User: The target is a KY-like immunoglobulin-like domain-containing protein from Bdelloidea, possibly just one domain of it: MNVKKIPVPHISYPHTWPSFDDLGLKVIAPKDRANAVWNDNGSYAEILIKAPDDVQLSCDIQYNNIKIKNGSLAQFNNDKRLWQLLFAPEHTGQHELIVYGKRTSDTESSSTSVVKFNLNVTKLRRPMKFPTTYGQFEIRKCQIYTPLEGILKKGSVVPIHCIIPNALDVRVDVDSKRIGNEGYTNQILQKEVTVGSREITIYAKYEERSNYTGLVKYTVE

The starting design is a 65-residue minibinder: VSNLPPPVKFVRFMVYAPDADGPLYEVIFFLRADGFIAHLDVVLLGDSEEPTEEELEALLARARR

Here is the predicted structure of the unmutated complex.
């Protein structure tokens, strides 16, 4: 069967640090140096890593030793119970994909490198940026279903769909102004939001006597 | 193109104002094995202001301990 060629970036040769085994990590996909996954709605590669429940991951993407701003997203996939690491290259050629990890109970604020992949991009489809996520996003194992694009169009109506576990309350701000409180039930935020002129931010509160903490920020073009 | 070694860890500080909703900013230092900074990210939230150079120097000192 002849299948139309789809430009897929090639992930090759993972390099592991000792912390990879120490944290009990396992690469689920790609299984060796196999292909990255290109999504039809965006141009990003995906790596799936199984980790113990007490481990959290972060990641970045570099080109010529320069970090690509908003070029990566690390999130816990609640359906698969795996860490989903997404990478959006902005250039053709070799990119380095670096994964960091720590135990969630570790009082140190540091994460150590655990594994590095090379991503070879032969053809650049549509470059994209991910939203900014904050430390509590990873700690609480939040997940964004939509939108994965971090830069939104002014005036559009965007469906926000996220899993935000165990929050007492979740709020969404548009241009630093709180919008309605509805849309968060059963650990799921689902809300249609009209994009303003500057940013959309998602906050959560985890204790009655605590301030809201930032989780996700989208910007506007 | 530089062949500088990649970062081996990062250190994240979440800075909260006592009377504000959510953190004022996050500062993330990406450190190489020799302790030099590979990257510095400052991520603001809402209408927060950037940290001063003095505040960044204090956080860096903590990150290097």
């Amino acid at each position: 069967m002849n299948v139309k060629k789809i430009p897929v970036p090639h992930i090759s040769y993972p390099h592991t640090w000792p912390s990879f085994d120490d944290l009990g990590l396992k690469v689920i996909a790609p299984k060796d140096r196999a292909n990255a996954v290109w999504n039809d709605n965006g141009s990003y590669a995906e790596i799936l890593i199984k980790a113990p429940d007490d481990v959290q991951l972060s990641c970045d993407i570099q080109y010529n030793n320069i970090k690509i701003k908003n070029g990566s997203l690390a999130q816990f996939n609640n359906d698969k119970r795996l860490w989903q690491l997404l990478f959006a290259p902005e250039h053709t050629g070799q990119h380095e994909l670096i994964v960091y990890g720590k135990r969630t109970s570790d009082t140190e604020s540091s994460s150590t490198s655990v594994v590095k992949f090379n991503l070879n991009v032969t053809k650049l489809r549509r470059p994209m940026k991910f939203p900014t996520t904050y430390g509590q996003f990873e700690i609480r194992k939040c997940q964004i279903y939509t939108p994965l694009e971090g830069i939104l169009k002014k005036g559009s109506v965007v469906p926000i769909h996220c899993i935000i576990p165990n929050a007492l309350d979740v709020r969404v701000d548009v241009d630093s102004k709180r919008i309605g409180n509805e849309g968060y039930t059963n650990q799921i935020l689902q809300k249609e939001v009209t994009v303003g002129s500057r940013e959309i931010t998602i906050y959560a509160k985890y204790e009655e006597r605590s301030n809201y903490t930032g989780l996700v920020k989208y910007t506007v073009e | 193109v530089s062949n500088l070694p990649p970062p081996v860890k990062f250190v994240r500080f979440m800075v909260y104002a006592p009377d504000a909703d959510g953190p004022l900013y996050e500062v993330i230092f990406f450190l190489r094995a020799d302790g030099f900074i590979a990257h510095l990210d400052v991520v603001l939230l809402g209408d927060s202001e950037e940290p001063t150079e003095e505040e960044l120097e204090a956080l860096l000192a903590r990150a290097r301990r």

Where does it sit?

Advisor: The binder's first strand pairs with the target backbone from Ser109 to Ser113. Its second and third strands cover target Lys67, Tyr100 and Tyr134, while its loops reach target Arg171, Tyr203 and Tyr212. All structures and binding outcomes here are computed, not measured.

User: If we introduce F10L+V43N, should we expect the binder to improve?

Advisor: Yes, a large improvement is expected. In the third strand, Asn43 keeps valine's contact with target Tyr134, adds packing against Thr132 and hydrogen-bonds to Lys69, which valine's side chain cannot do. In the first strand, Leu10 retains target Tyr100 and the backbone bond to Ser111, but loses phenylalanine's packing against Ser58 and Ser111. Binder Arg12 now bonds to target Ser58. The polar contacts may explain the gain, though neither substitution is tested alone. This variant becomes the template, the best design so far, on which further substitutions are made.

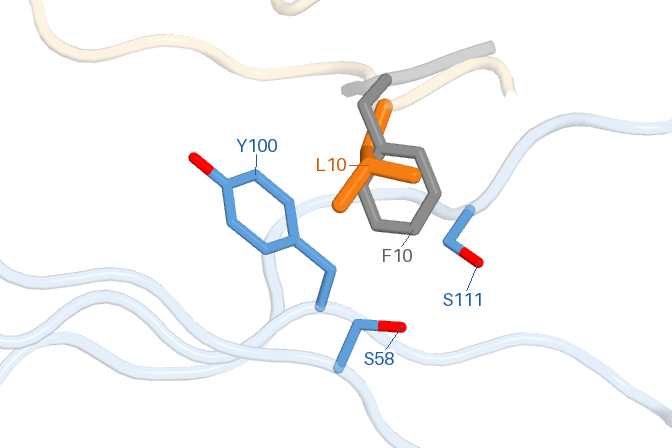
F10L beside target Ser58, Tyr100 and Ser111, with the old side chain gray, the new one orange and target residues blue. Throughout, dashed lines are the polar contacts of just the one model drawn; some don't hold up in repeat predictions, and the text doesn't count them.

User: How does F36S fare against the target compared with the template?

Advisor: It is predicted to fare better. Neither phenylalanine nor serine makes a lasting target contact from this loop position, so the contacts do not explain the gain. Ser36 joins the template.

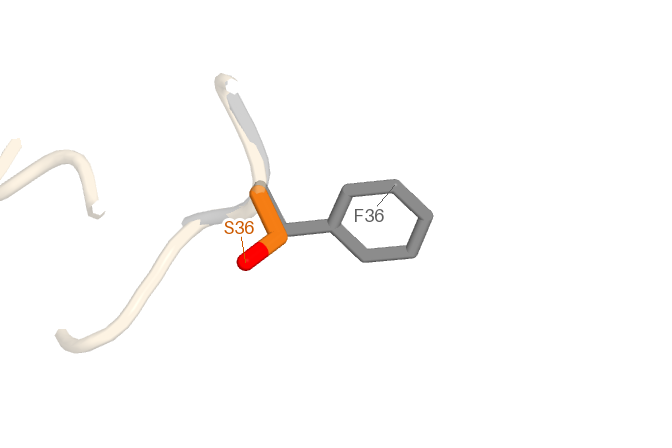
F36S, with no target residue near enough to be drawn.

User: Is L4E+N43I tolerated without loss of affinity?

Advisor: No, predicted affinity falls. Loop residue 4 only grazes target Asn65 as either leucine or glutamate. Ile43 still rests against target Thr132 and Tyr134 but cannot hydrogen-bond to Lys69. The bonds from binder Arg12 to target Ser58 and from binder Gly46 to target Glu199 also disappear. Losing the amide is a plausible cause, although Glu4 may contribute. The template is unchanged.

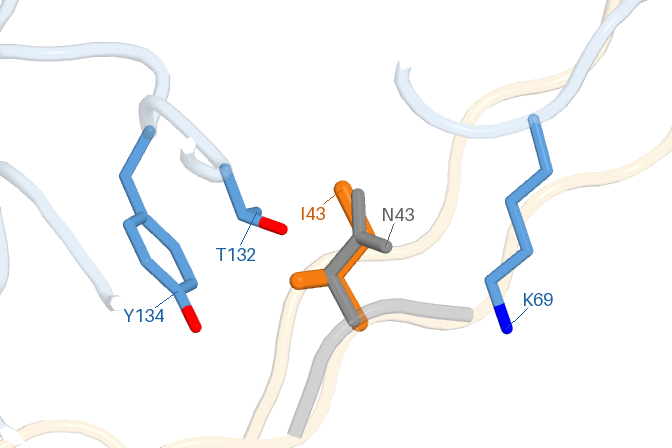
N43I beside target Lys69, Thr132 and Tyr134.

User: Can E26F be regarded as beneficial for engaging the target?

Advisor: No, it is predicted to be highly detrimental. In the second strand, Glu26 lies against target Tyr134 and hydrogen-bonds to the backbone of Gly135. With phenylalanine, the binder cannot be placed reliably on the target, perhaps because the ring cannot accept that bond. Glu26 stays.

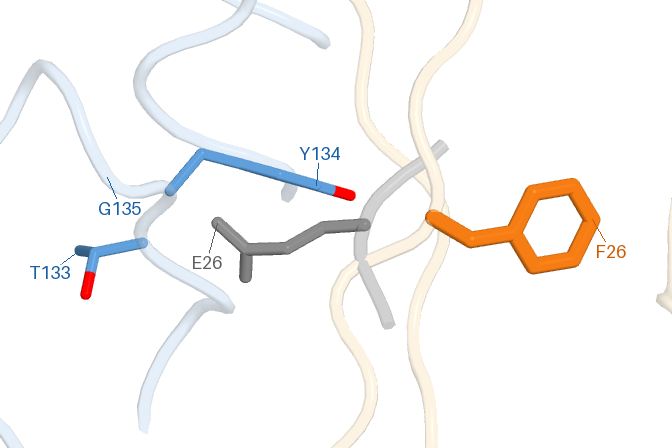
E26F laid onto the template's pose, near target Thr133, Tyr134 and Gly135.

User: Rate V11I+L45P: helps, hurts, or neutral?

Advisor: It hurts badly in the prediction. First-strand Ile11 touches target Ser109 and Ser110 just as valine does. In the loop, Leu45 spans target Tyr134 and Tyr203, whereas proline keeps only Tyr134, and neighboring binder Leu44 loses its backbone bond to that tyrosine. Proline's short reach and constrained backbone seem the likelier cause, but the pair does not isolate it. Neither substitution is kept.

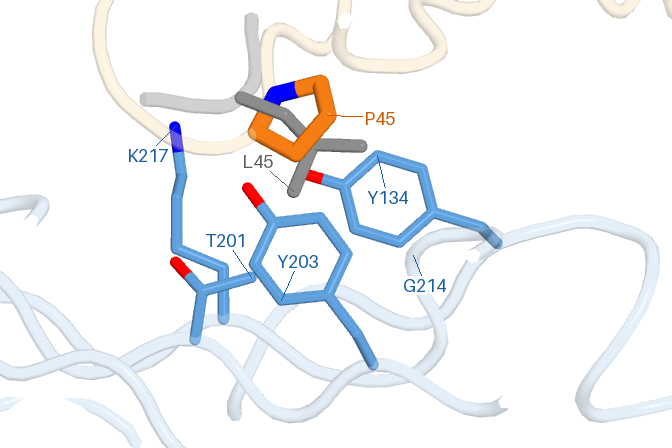
L45P among target Tyr134, Thr201, Tyr203, Gly214 and Lys217.

User: Should we expect E26V to improve the binder?

Advisor: No, expect a steep decline. Valine suits strands, but it is shorter than glutamate and has no side-chain acceptor for the backbone of target Gly135. Again no dependable binding arrangement emerges. With both a small and a large nonpolar residue faring poorly, the missing polar contact is a likelier explanation than crowding. The template stands.

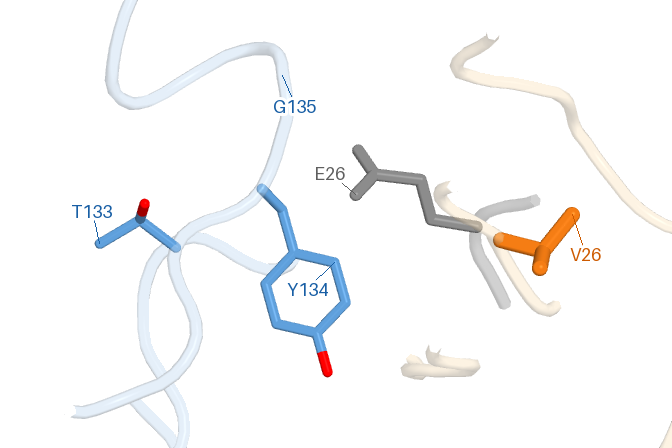
E26V laid onto the template's pose, near target Thr133, Tyr134 and Gly135.

User: Briefly, how does F30Y+H39F compare with the template?

Advisor: It is predicted to fare about equally. Second-strand Tyr30 keeps phenylalanine's contacts with target Lys67 and Tyr100 but loses Asp60. Third-strand Phe39 gives up histidine's hydrogen bond to target Gln62, while still lying against Gln62, Ile66 and Lys67 and also reaching Asn65. Gains and losses may cancel, or each may matter little. Neither substitution is carried forward.

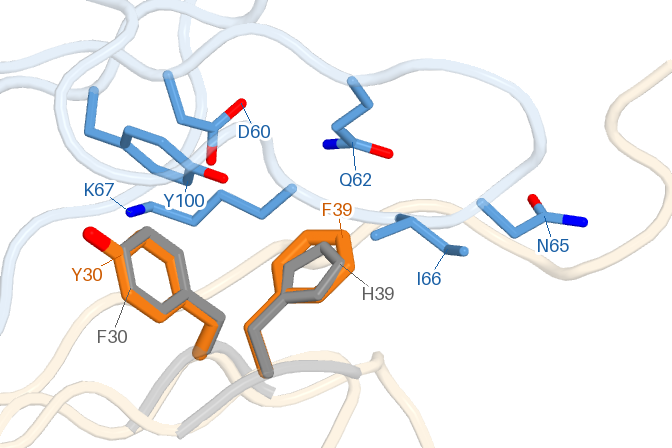
F30Y and H39F with target Asp60, Gln62, Asn65, Ile66, Lys67 and Tyr100.

User: Is H39P tolerated with affinity intact?

Advisor: No, a large loss of affinity is predicted. Pro39 holds none of histidine's contacts with target Gln62, Ile66 and Lys67. The binder's N-terminal loop also shifts, leaving target Ile98 for His15 and Trp17. Proline lacks a backbone NH and fits poorly within a sheet, so it probably distorts the third strand. The template keeps His39.

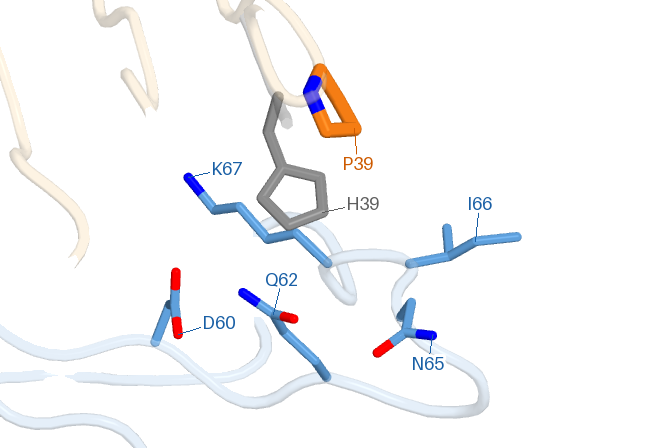
H39P with target Asp60, Gln62, Asn65, Ile66 and Lys67.

User: Would M14F+V42E count as beneficial for engaging the target?

Advisor: No, it is modelled as detrimental. First-strand Met14 leans on target Tyr134, whereas phenylalanine loses that contact and merely brushes Gln136. Third-strand residue 42 hardly reaches target Lys69 in either form, so glutamate gains no salt bridge. A flexible methionine may fit better than a rigid ring, though Glu42 could also unsettle its strand. Both substitutions are dropped.

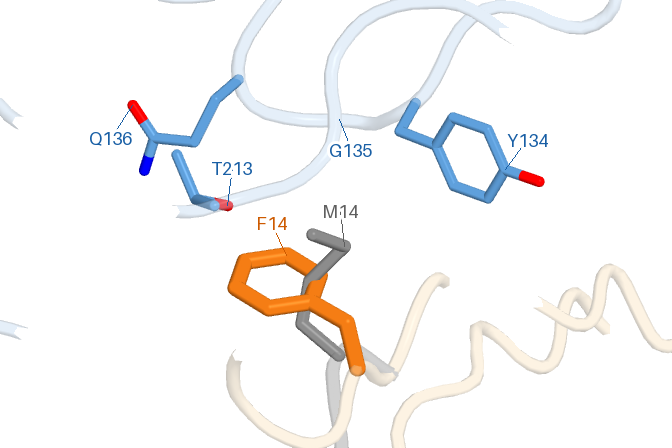
M14F near target Tyr134, Gly135, Gln136 and Thr213.

User: Does G22L help, hurt, or make no difference?

Advisor: It helps, according to the prediction. Loop residue Gly22 has no persistent target contact in the template, while leucine nestles against target Arg171, Tyr203 and Tyr212. Binder Tyr16 gains a bond to the backbone of target Tyr212, although binder Arg12 loses its bonds to target Ser58 and Ser109. Covering the tyrosines with a nonpolar side chain probably drives the gain. Leu22 enters the template.

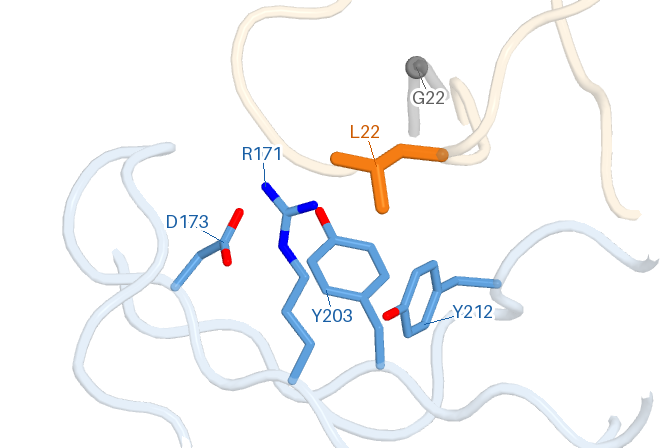
G22L with target Arg171, Asp173, Tyr203 and Tyr212.

User: If we introduce L22P, should we expect an improvement?

Advisor: No, expect a decline. Proline keeps target Tyr203 but loses Arg171 and Tyr212, and binder Asp21 loses its backbone bond to target Tyr212. Like glycine, proline seems to lack the reach to cover this patch, and it may also reshape the loop. Leu22 remains.

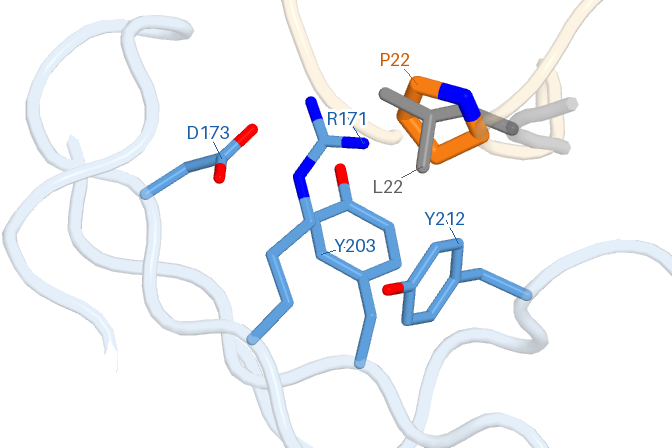
L22P with target Arg171, Asp173, Tyr203 and Tyr212.

User: How does D21G+E26L fare relative to the template?

Advisor: It is predicted to fare far worse. In the template, loop residue Asp21 meets target Tyr212 through packing and a backbone bond, while binder Glu26 engages target Tyr134 and Gly135. The variant has no trustworthy placement from which to read new contacts. This matches the other replacements of Glu26, though a looser loop with Gly21 may contribute. The template is retained.

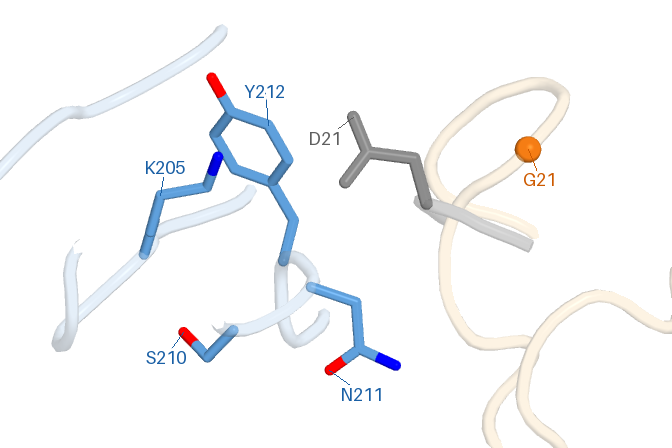
D21G laid onto the template's pose, near target Lys205, Ser210, Asn211 and Tyr212.

User: Can the binder take N43W without losing affinity?

Advisor: No, computed affinity drops sharply. Tryptophan lies against target Lys67 and Lys69, giving up asparagine's hydrogen bond to Lys69 and its packing with Thr132 and Tyr134. Binder Asp47 also loses its backbone bond to target Ser176. The indole is probably too bulky for the space the amide occupies. Asn43 stays.

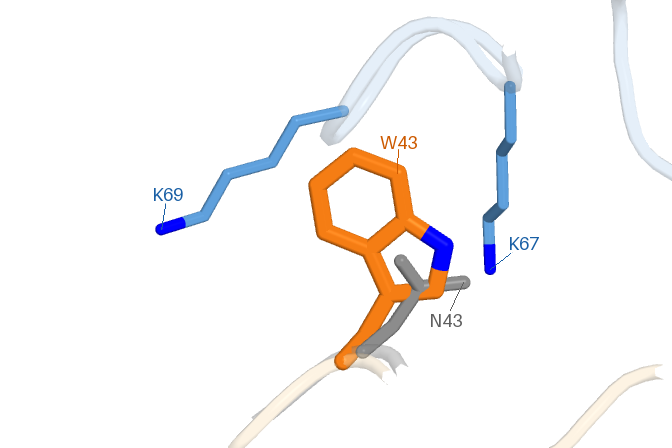
N43W near target Lys67 and Lys69, with the template laid onto the variant's pose.

User: Can L4Y+H39S be regarded as beneficial?

Advisor: No, it is predicted to be inconsequential. Tyr4 makes fuller contact with target Asn65 than leucine does. Ser39 keeps target Lys67 but loses histidine's contacts with Gln62 and Ile66. Tyr4 might compensate, but alongside the Phe39 variant, this suggests that an intact strand matters more at position 39 than the bond to target Gln62. The template is unchanged.

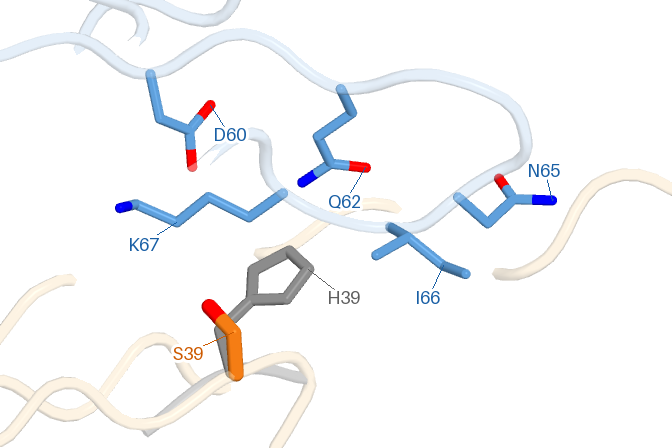
H39S with target Asp60, Gln62, Asn65, Ile66 and Lys67.

User: Rate F13H: helps, hurts, or neutral?

Advisor: Neutral, by prediction. Although residue 13 belongs to the first strand, neither ring engages the target consistently, which may be why the swap matters little. The template keeps Phe13.

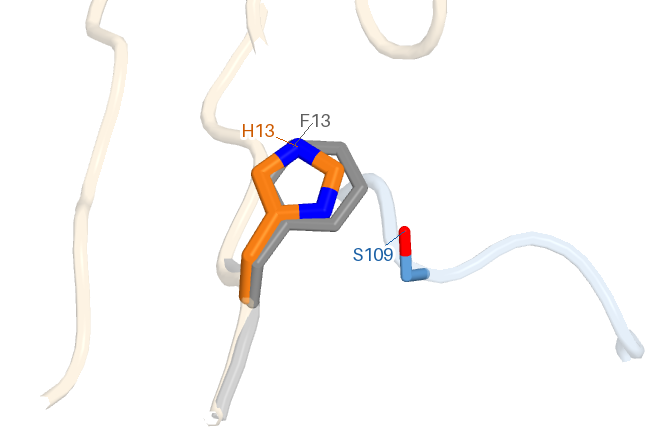
F13H near target Ser109.

User: Which design ranks best overall?

Advisor: The one carrying F10L+G22L+F36S+V43N, which is predicted to bind far better than the start and has a confidently modelled interface: VSNLPPPVKLVRFMVYAPDADLPLYEVIFFLRADGSIAHLDVNLLGDSEEPTEEELEALLARARR

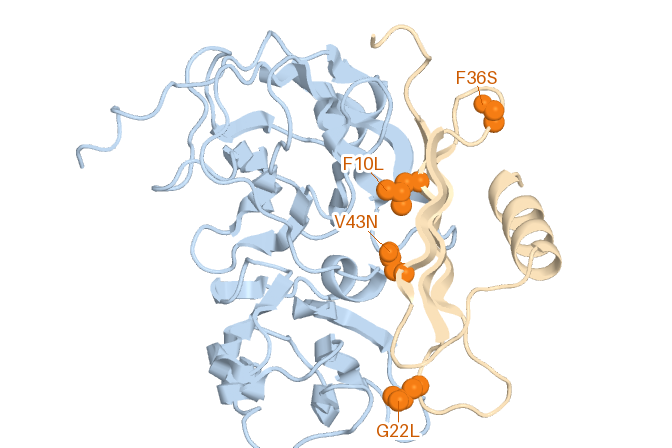
The final complex, with the target pale blue, the binder pale orange and the side chains that differ from the start as orange spheres.

User: What does this target want from a binder?

Advisor: The predictions favor a first strand paired with the target backbone at Ser111 and Ser113, and a close fit around target Tyr134. There, binder position 26 favors glutamate, which bonds to the backbone of target Gly135. Position 43 appears to favor a small amide that reaches target Lys69. Binder Met14 and Leu45 supply nonpolar packing, though the evidence for each comes from paired substitutions.

At binder position 22, leucine is favored for covering target Arg171, Tyr203 and Tyr212. Serine is preferred to phenylalanine at position 36, for reasons the contacts leave open. Binder Arg12, Asp41 and Asp47 form modelled salt bridges with target Glu138, Lys67 and Arg198 respectively, but no variant tests them.

Binder position 13 looks permissive, as do 4, 30 and 39 in certain pairs. The predictions disfavor nonpolar replacements for Glu26, a bulky ring at 43, and proline at 22, 39 and probably 45.